The target is Probable chemoreceptor glutamine deamidase CheD, from Haloferacales.

Target sequence: MTSADVDSPSNRSGCGYDGGSPNDVPRRKVGLSDAAVATDGSALVTSGLGSCLGVAVHHPSAGAGGLLHAMLPEASDHPGVDQKFVVQGVEALLAALADEGAPPDGLRAKLAGASEMIEFDRGPSAPSVGRRNVEAAERVLAANDVPVVAADTGGHRGRSLRFDTADGRLRVAYAGGDTRVL

Starting binder: SKEFLEKLIKLFKKNGVPIPQEVIDAYEKGESFEGEKEFVDFLEKSNLKDIDDLEIFVSFIFSKNQ

Here is the predicted structure of the unmutated complex.
């Protein structure tokens, strides 16, 4: 709080809003195999999205959002917490949002990540981990009636994300410094 | 650091997977990598035992260092 610690010189108030950065809201970091839900307008941030998938889910009416940083598509053959996996992690995130008063009806999802910057040879019919992560997210979100309204996946660049839970904007920063808003 | 890259090279060898040239190049150059702390967290959470785990780990590290 600088700006605002003592008072708000800024009780001119919504001022600075256009001159202010979204960086003035609280931020919560979401690491590998992790997720967070916010109902207070916090931004949720994550980095290191290579083949990992970021799943951002927003409930506009409830003012709630969540961000998942998942690594692998599904838990069947892999040990790990729910948030390591797209299927289990999305289900846990949706349950957490419902517990906060944001049930699936009204949720909207955005996907980012899942690059193919490092490709291991698995044979001719085996898709990359990144592609399988996207497919798993599409499947589990569809099974829960949550539409994917924007996506920025694939390619050969790593990504970092900032998800503004107040308005649902997902900011994607790429290697090289360019950015995009979904 | 070279210590980090040596651990990564050992993981590729242990799993019988060809080491990506990017890892070899970084090792020969003596590069340090942002994300070594996350490396420890990743090992604890992912139990790097197969090719999918290796791809995820490598792509995470390189995504932070592009």
């Amino acid at each position: 709080m600088t700006s605002a610690d003592v008072d708000s010189p800024s009780n001119r108030s919504g001022c600075g809003y256009d001159g202010g950065s979204p960086n003035d809201v609280p931020r919560r970091k979401v690491g590998l195999s992790d997720a967070a839900v916010a109902t207070d307008g916090s931004a949720l941030v994550t980095s290191g999205l290579g083949s990992c998938l970021g799943v951002a889910v927003h409930h506009p009416s409830a003012g709630a959002g969540g961000l998942l940083h998942a690594m692998l598509p599904e838990a069947s053959d892999h040990p790990g917490v729910d948030q390591k996996f797209v299927v289990q992690g999305v289900e846990a995130l949706l349950a957490a949002l419902a517990d906060e008063g944001a049930p699936p009806d009204g949720l909207r999802a955005k996907l980012a990540g899942a690059s193919e910057m490092i490709e291991f040879d698995r044979g001719p019919s085996a898709p990359s981990v990144g592609r399988r992560n996207v497919e798993a997210a599409e499947r589990v979100l569809a099974a829960n009636d949550v539409p994917v309204v924007a996506a920025d996946t694939g390619g050969h660049r790593g990504r970092s994300l900032r998800f503004d839970t107040a308005d649902g904007r997902l900011r994607v920063a790429y290697a090289g410094g360019d950015t995009r808003v979904l | 650091s070279k210590e980090f890259l040596e651990k990564l090279i050992k993981l590729f060898k242990k799993n019988g997977v060809p080491i990506p040239q990017e890892v070899i190049d970084a090792y020969e150059k003596g590069e340090s990598f942002e994300g070594e702390k996350e490396f420890v967290d990743f090992l604890e959470k992912s139990n790097l035992k197969d090719i999918d785990d290796l791809e995820i780990f490598v792509s995470f590290i390189f995504s932070k260092n592009q």

Every structure and every verdict on binding here is computed by a model, and none is measured.

## Trial 1: P20L, F60M, Q66S

Problem: I'm deciding whether to order the P20L, F60M, Q66S variant of the starting binder, the first incumbent. Is it predicted to bind the target better or worse?

Solution: Worse; predicted binding drops, and the incumbent stays. Loop residue 20 has no steady target contact before or after. On helix 4, F60 rests on the target's L32 and G48, while M60 keeps L32 and swaps G48 for C52. At the C-terminal end, Q66 touches the target's M117 and A175 and hydrogen-bonds to the backbone of G158; S66 keeps only that hydrogen bond. The shorter serine probably covers less surface, but the three changes came together, so none can be blamed alone.

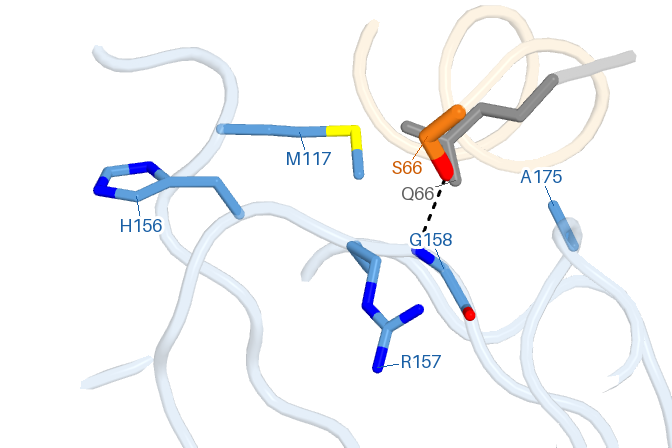
Close-up of Q66S near the target's M117, H156, R157, G158 and A175, with the old side chain in gray, the new one in orange and the target in blue. Dashes in these pictures mark polar contacts in a single prediction; the text goes by what most predictions agree on, which may be fewer bonds.

## Trial 2: E55D

Problem: Is E55D, in the middle of helix 4, predicted to be a gain-of-affinity change?

Solution: No, predicted affinity is about the same, and the incumbent stays. E55 forms a salt bridge with the target's R122, hydrogen-bonds to S51 and lies against F120 and V129. D55 does all of this too. Aspartate is shorter but carries the same negative charge, which likely explains why so little changes.

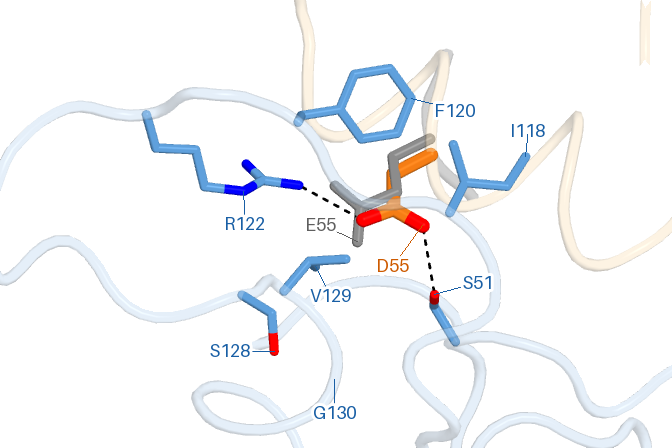
Close-up of E55D with the target's S51, I118, F120, R122, S128, V129 and G130.

## Trial 3: F62L

Problem: I'm planning to introduce F62L, towards the end of helix 4. What is predicted to happen to binding?

Solution: Binding is expected to stay put, so the incumbent is unchanged. F62 only grazes the target's M117, and L62 sits more firmly against it. Elsewhere, the binder's P20 picks up I118 and S59 picks up S51. Both side chains are nonpolar, so the swap probably matters little at this lightly used spot.

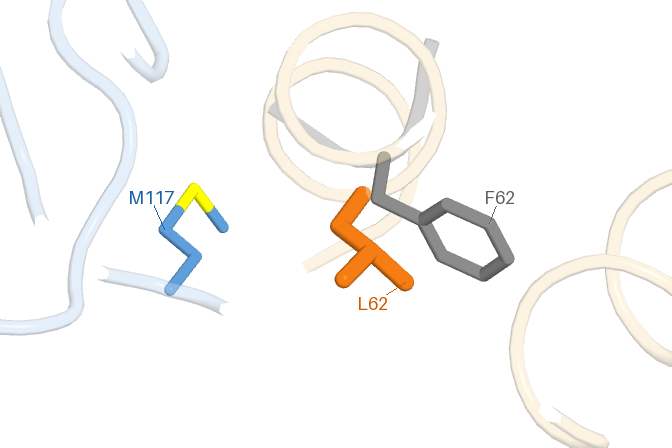
Close-up of F62L with the target's M117.

## Trial 4: I56K

Problem: Is predicted binding impaired by I56K, on helix 4?

Solution: Yes, severely, according to the model; the incumbent stays. I56 nestles among the target's S51, C52, M71 and V129. With K56 the model cannot place the binder with confidence, so there are no new contacts to read. The likely reason is charge: lysine brings a positive group to a largely nonpolar patch.

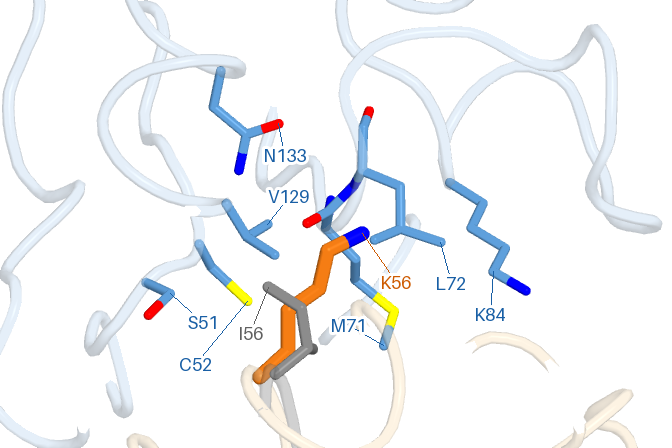
Close-up of I56K, laid onto the earlier design's pose, with the target's S51, C52, M71, L72, K84, V129 and N133.

## Trial 5: I56A, F60H, S63A

Problem: Are I56A, F60H and S63A, all on helix 4, together expected to be affinity-enhancing or affinity-reducing?

Solution: Expected to be enhancing, by a large margin, and this variant becomes the incumbent. A56 touches only M71 of the four target residues I56 reached. H60 keeps L32 and G48 and adds a hydrogen bond to the backbone of G48. A63 gives up serine's hydrogen bond to that same backbone but now meets G48, L49 and M117. The binder's P20, E22 and E55 also reach I118, while F42 lets go of L32 and M71. Histidine is both aromatic and polar, which may let it serve both roles at 60, yet the trial cannot divide the credit among the three changes.

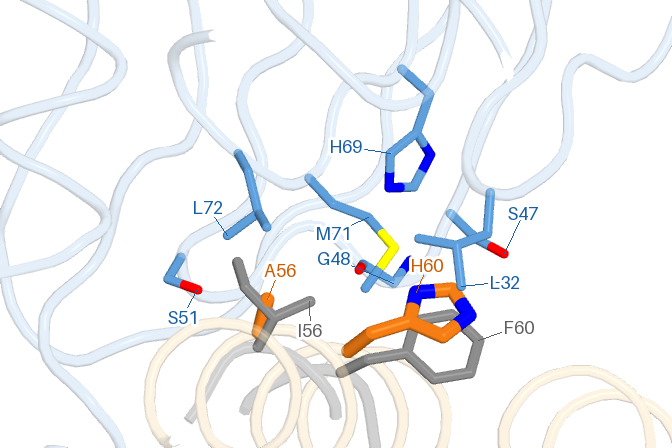
Close-up of I56A and F60H with the target's L32, S47, G48, S51, H69, M71 and L72.

## Trial 6: F12M, D52N, E55N

Problem: How would you rate F12M, D52N and E55N as modifications to the incumbent's predicted binding?

Solution: Harmful, most likely, and strongly so; the incumbent stays. On helix 1, F12 touches the target's F120 and M12 touches nothing steadily. On helix 4, D52 forms salt bridges with R122 and R132, whereas N52 makes only slight contact with R132, L72 and V129. E55 loses its salt bridge with R122, and N55 keeps only F120. Asparagine is neutral, so the loss of charge pairing is a plausible cause, though F12M may contribute.

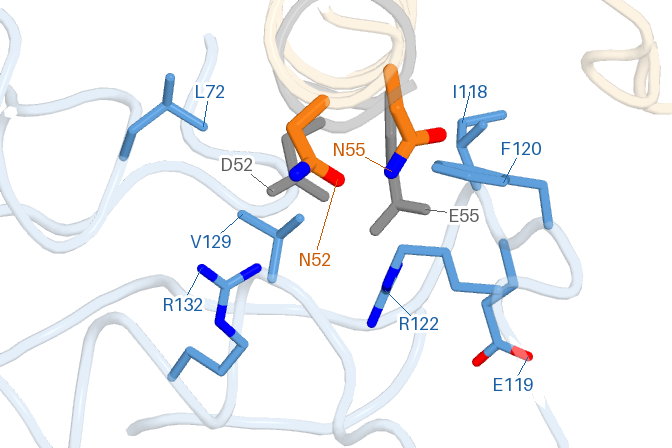
Close-up of E55N and D52N with the target's L72, I118, E119, F120, R122, V129 and R132.

## Trial 7: L54I, E55D, F62L

Problem: I'm deciding whether to order the L54I, E55D, F62L variant. Is it predicted to bind better or worse than the incumbent?

Solution: Worse; predicted binding drops sharply, and the incumbent stays. I54 still touches the target's F120, and L62 still touches I118. D55 keeps the salt bridge with R122 and gains a hydrogen bond to S51, but loses I118, E119 and the hydrogen bond to the backbone of F120. The shorter aspartate may reach less of the target here. E55D and F62L were each neutral alone on the starting design, so these contacts do not fully explain so large a fall.

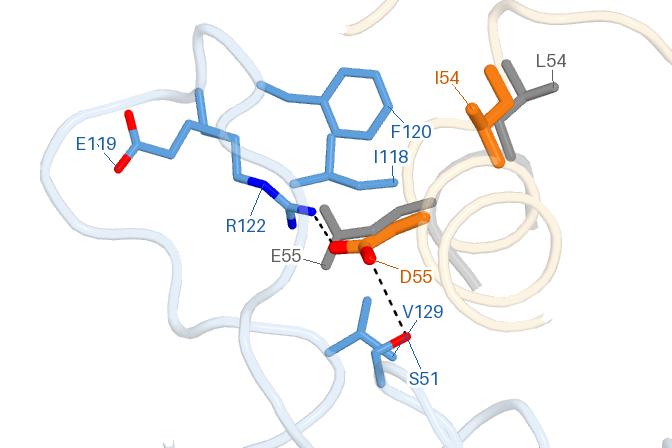
Close-up of E55D and L54I with the target's S51, I118, E119, F120, R122 and V129.

## Trial 8: E55D, A56I, H60F

Problem: Are E55D, A56I and H60F, the last two restoring the starting residues, predicted to be gain-of-affinity changes?

Solution: No, together they are predicted to reduce affinity greatly, and the incumbent stays. I56 regains the target's S51, C52 and V129 alongside M71, so it touches more than A56 does. F60 keeps L32 and G48 but loses the hydrogen bond to the G48 backbone, which phenylalanine's nonpolar side chain cannot make. The binder's D53 also loses its salt bridge with K84. A63 is still present, which hints that it does not carry trial 5's gain alone, although E55D clouds the comparison.

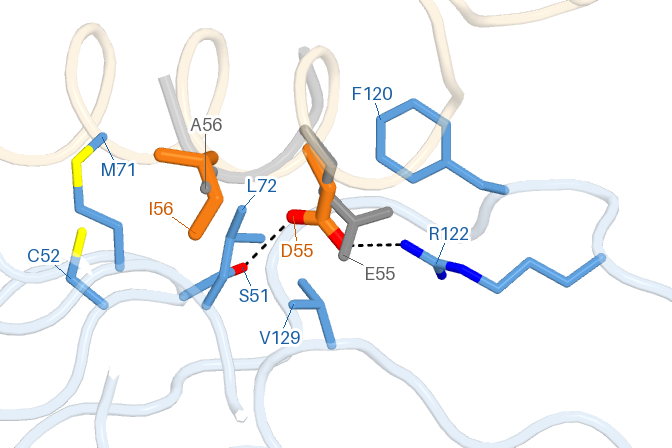
Close-up of E55D and A56I with the target's S51, C52, M71, L72, F120, R122 and V129.

## Trial 9: I51F, S59L, F62Y

Problem: I'm planning to introduce I51F, S59L and F62Y along helix 4. What is predicted to happen to binding?

Solution: Binding is expected to decrease greatly, and the incumbent stays. F51 still touches the target's F120 and R122, but the binder's backbone there no longer hydrogen-bonds to R122. S59 hydrogen-bonds to S51, both side chain and backbone; L59 instead lies against S51, I118 and F120. Y62 keeps I118 and adds M117. Leucine cannot replace serine's hydrogen bonds, a likely cost, but the three changes are not separated.

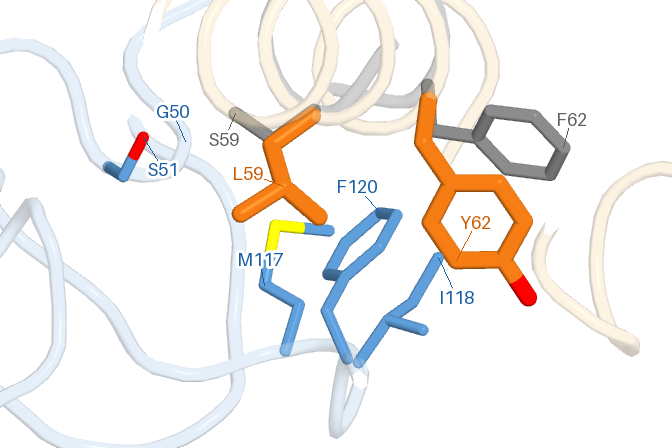
Close-up of S59L and F62Y with the target's G50, S51, M117, I118 and F120.

## Trial 10: E22Y, I51F, E55Q

Problem: Is predicted binding impaired by E22Y, I51F and E55Q?

Solution: Yes, badly impaired in the model, and the incumbent stays. On helix 2, Y22 still touches the target's I118, as E22 does. F51 keeps R122 but loses F120 and the hydrogen bond from the binder's backbone. Q55 hydrogen-bonds to E119 and to the backbone of I118 and F120, yet its salt bridge with R122 is gone. Glutamine is neutral, so the missing charge pair may outweigh the new hydrogen bonds; the other changes could matter too.

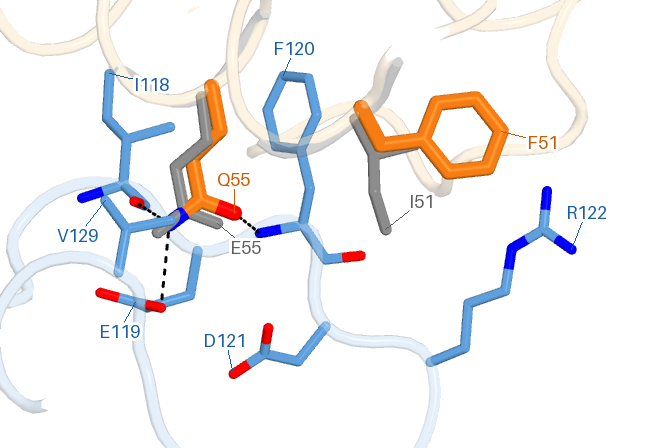
Close-up of E55Q and I51F with the target's I118, E119, F120, D121, R122 and V129.

## Trial 11: A56N

Problem: Is A56N expected to be affinity-enhancing or affinity-reducing?

Solution: Expected to be reducing, and by a lot; the incumbent stays. A56 touches the target's M71. N56 touches M71 and L72 and hydrogen-bonds to the backbone of M71, while the binder's F42 and K45 regain contacts around L32. Against that, F12 and P20 lose F120, and P20 loses I118. A polar amide probably suits this nonpolar spot poorly, but the contacts alone would not foretell so large a drop.

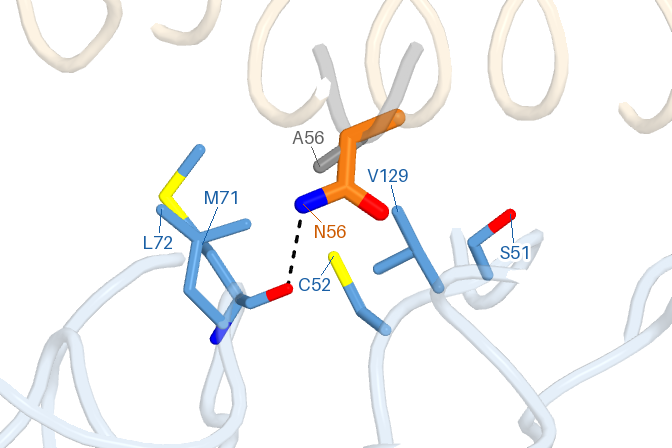
Close-up of A56N with the target's S51, C52, M71, L72 and V129.

## Trial 12: I51R

Problem: How would you rate I51R, at the start of helix 4, as a modification to predicted binding?

Solution: Beneficial, most likely, and this variant becomes the incumbent. I51 touches the target's F120 and R122, and its backbone hydrogen-bonds to R122. R51 stays beside R122 despite the like charges, and its side chain hydrogen-bonds to the backbone of F120 and D121. The binder's F42 gains L32, S33 and M71, while F12, V17 and L54 lose F120. The new hydrogen bonds from a long polar side chain may outweigh the repulsion.

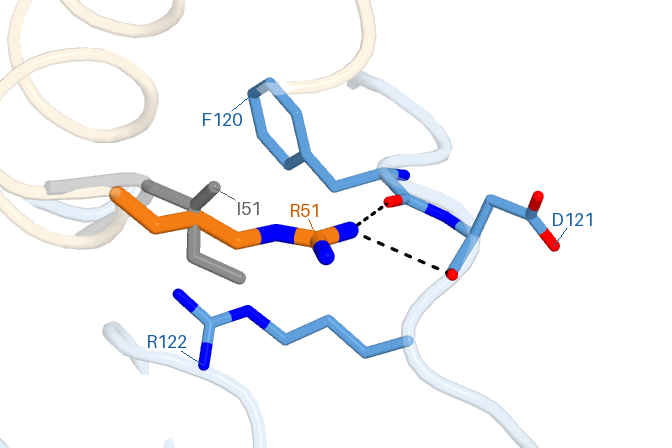
Close-up of I51R with the target's F120, D121 and R122.

## Trial 13: N15L

Problem: I'm deciding whether to order the N15L variant. Is it predicted to bind better or worse than the incumbent?

Solution: Neither; it is predicted to be about the same, and the incumbent stays. Residue 15, on helix 1, has no steady target contact as asparagine or as leucine. Small shifts elsewhere, such as F12 regaining the target's F120 while F42 loses L32 and S33, seem to balance out.

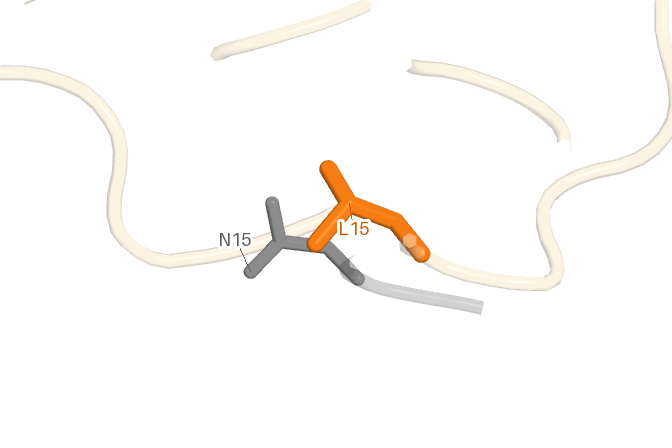
Close-up of N15L, with no target residue close enough to be drawn.

## Trial 14: P18K, K49T, D53E

Problem: Are P18K, K49T and D53E predicted to be gain-of-affinity changes?

Solution: No, the trio is predicted to reduce affinity greatly, and the incumbent stays. In the loop before helix 2, P18 touches nothing, and K18 forms a salt bridge with the target's E119. Residue 49 has no steady contact either way. E53 keeps D53's salt bridge with K84. Elsewhere P20 loses F120, E22 loses I118 and F42 loses L32. The contacts at the changed positions do not explain the fall.

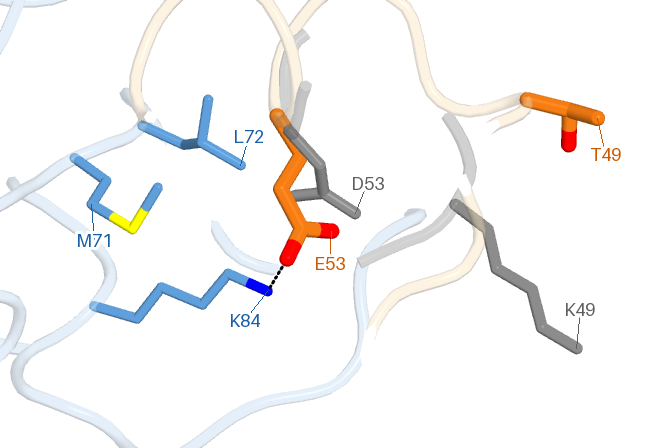
Close-up of D53E and K49T with the target's M71, L72 and K84.

## Trial 15: K64L

Problem: I'm planning to introduce K64L, near the end of helix 4. What is predicted to happen to binding?

Solution: Binding is expected to decrease, and the incumbent stays. K64 touches the target's G48, and L64 touches both G48 and S47. Meanwhile the binder's F42 loses S33 and M71. A greasy leucine probably gains little from polar S47, so the extra contact does not pay.

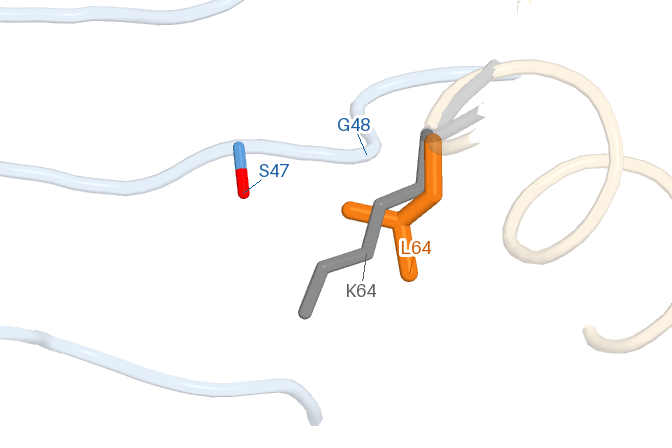
Close-up of K64L with the target's S47 and G48.

## The final design

The best design overall is the one from trial 12, carrying I51R, I56A, F60H and S63A. It is predicted to bind far better than the starting binder.

Final sequence: SKEFLEKLIKLFKKNGVPIPQEVIDAYEKGESFEGEKEFVDFLEKSNLKDRDDLEAFVSHIFAKNQ

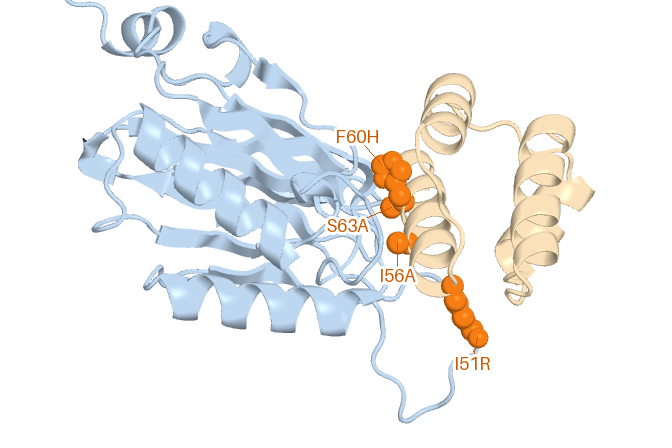
The whole final complex, with the target in pale blue, the binder in pale orange and the side chains that differ from the start as orange spheres.

Problem: What does this target want from a binder?

Solution: The predictions favor a helix 4 that carries most of the interface, with a different chemistry at each stretch. At 51, they favor a long polar arginine that reaches the backbone of the target's F120 and D121; phenylalanine appears there only in losing combinations. At 52 and 55, they favor acids facing R122 and R132. The neutral replacements all fare badly, though always alongside other changes, and aspartate at 55 is harmless only on the starting design. An acid at 53 can also pair with K84.

At 56, beside M71, they favor a small nonpolar residue: lysine and asparagine each fail alone, and isoleucine is acceptable only in the starting design. Histidine at 60 and alanine at 63 belong to the winning set near G48, but their separate shares are unknown. Lysine is favored over leucine at 64, and serine's hydrogen bonds at 59 look worth keeping.

The main things to avoid are charge or a polar amide at 56 and the loss of acids opposite the target's arginines. A longer list of contacts is no guarantee either: several variants gain contacts and are still predicted to bind worse.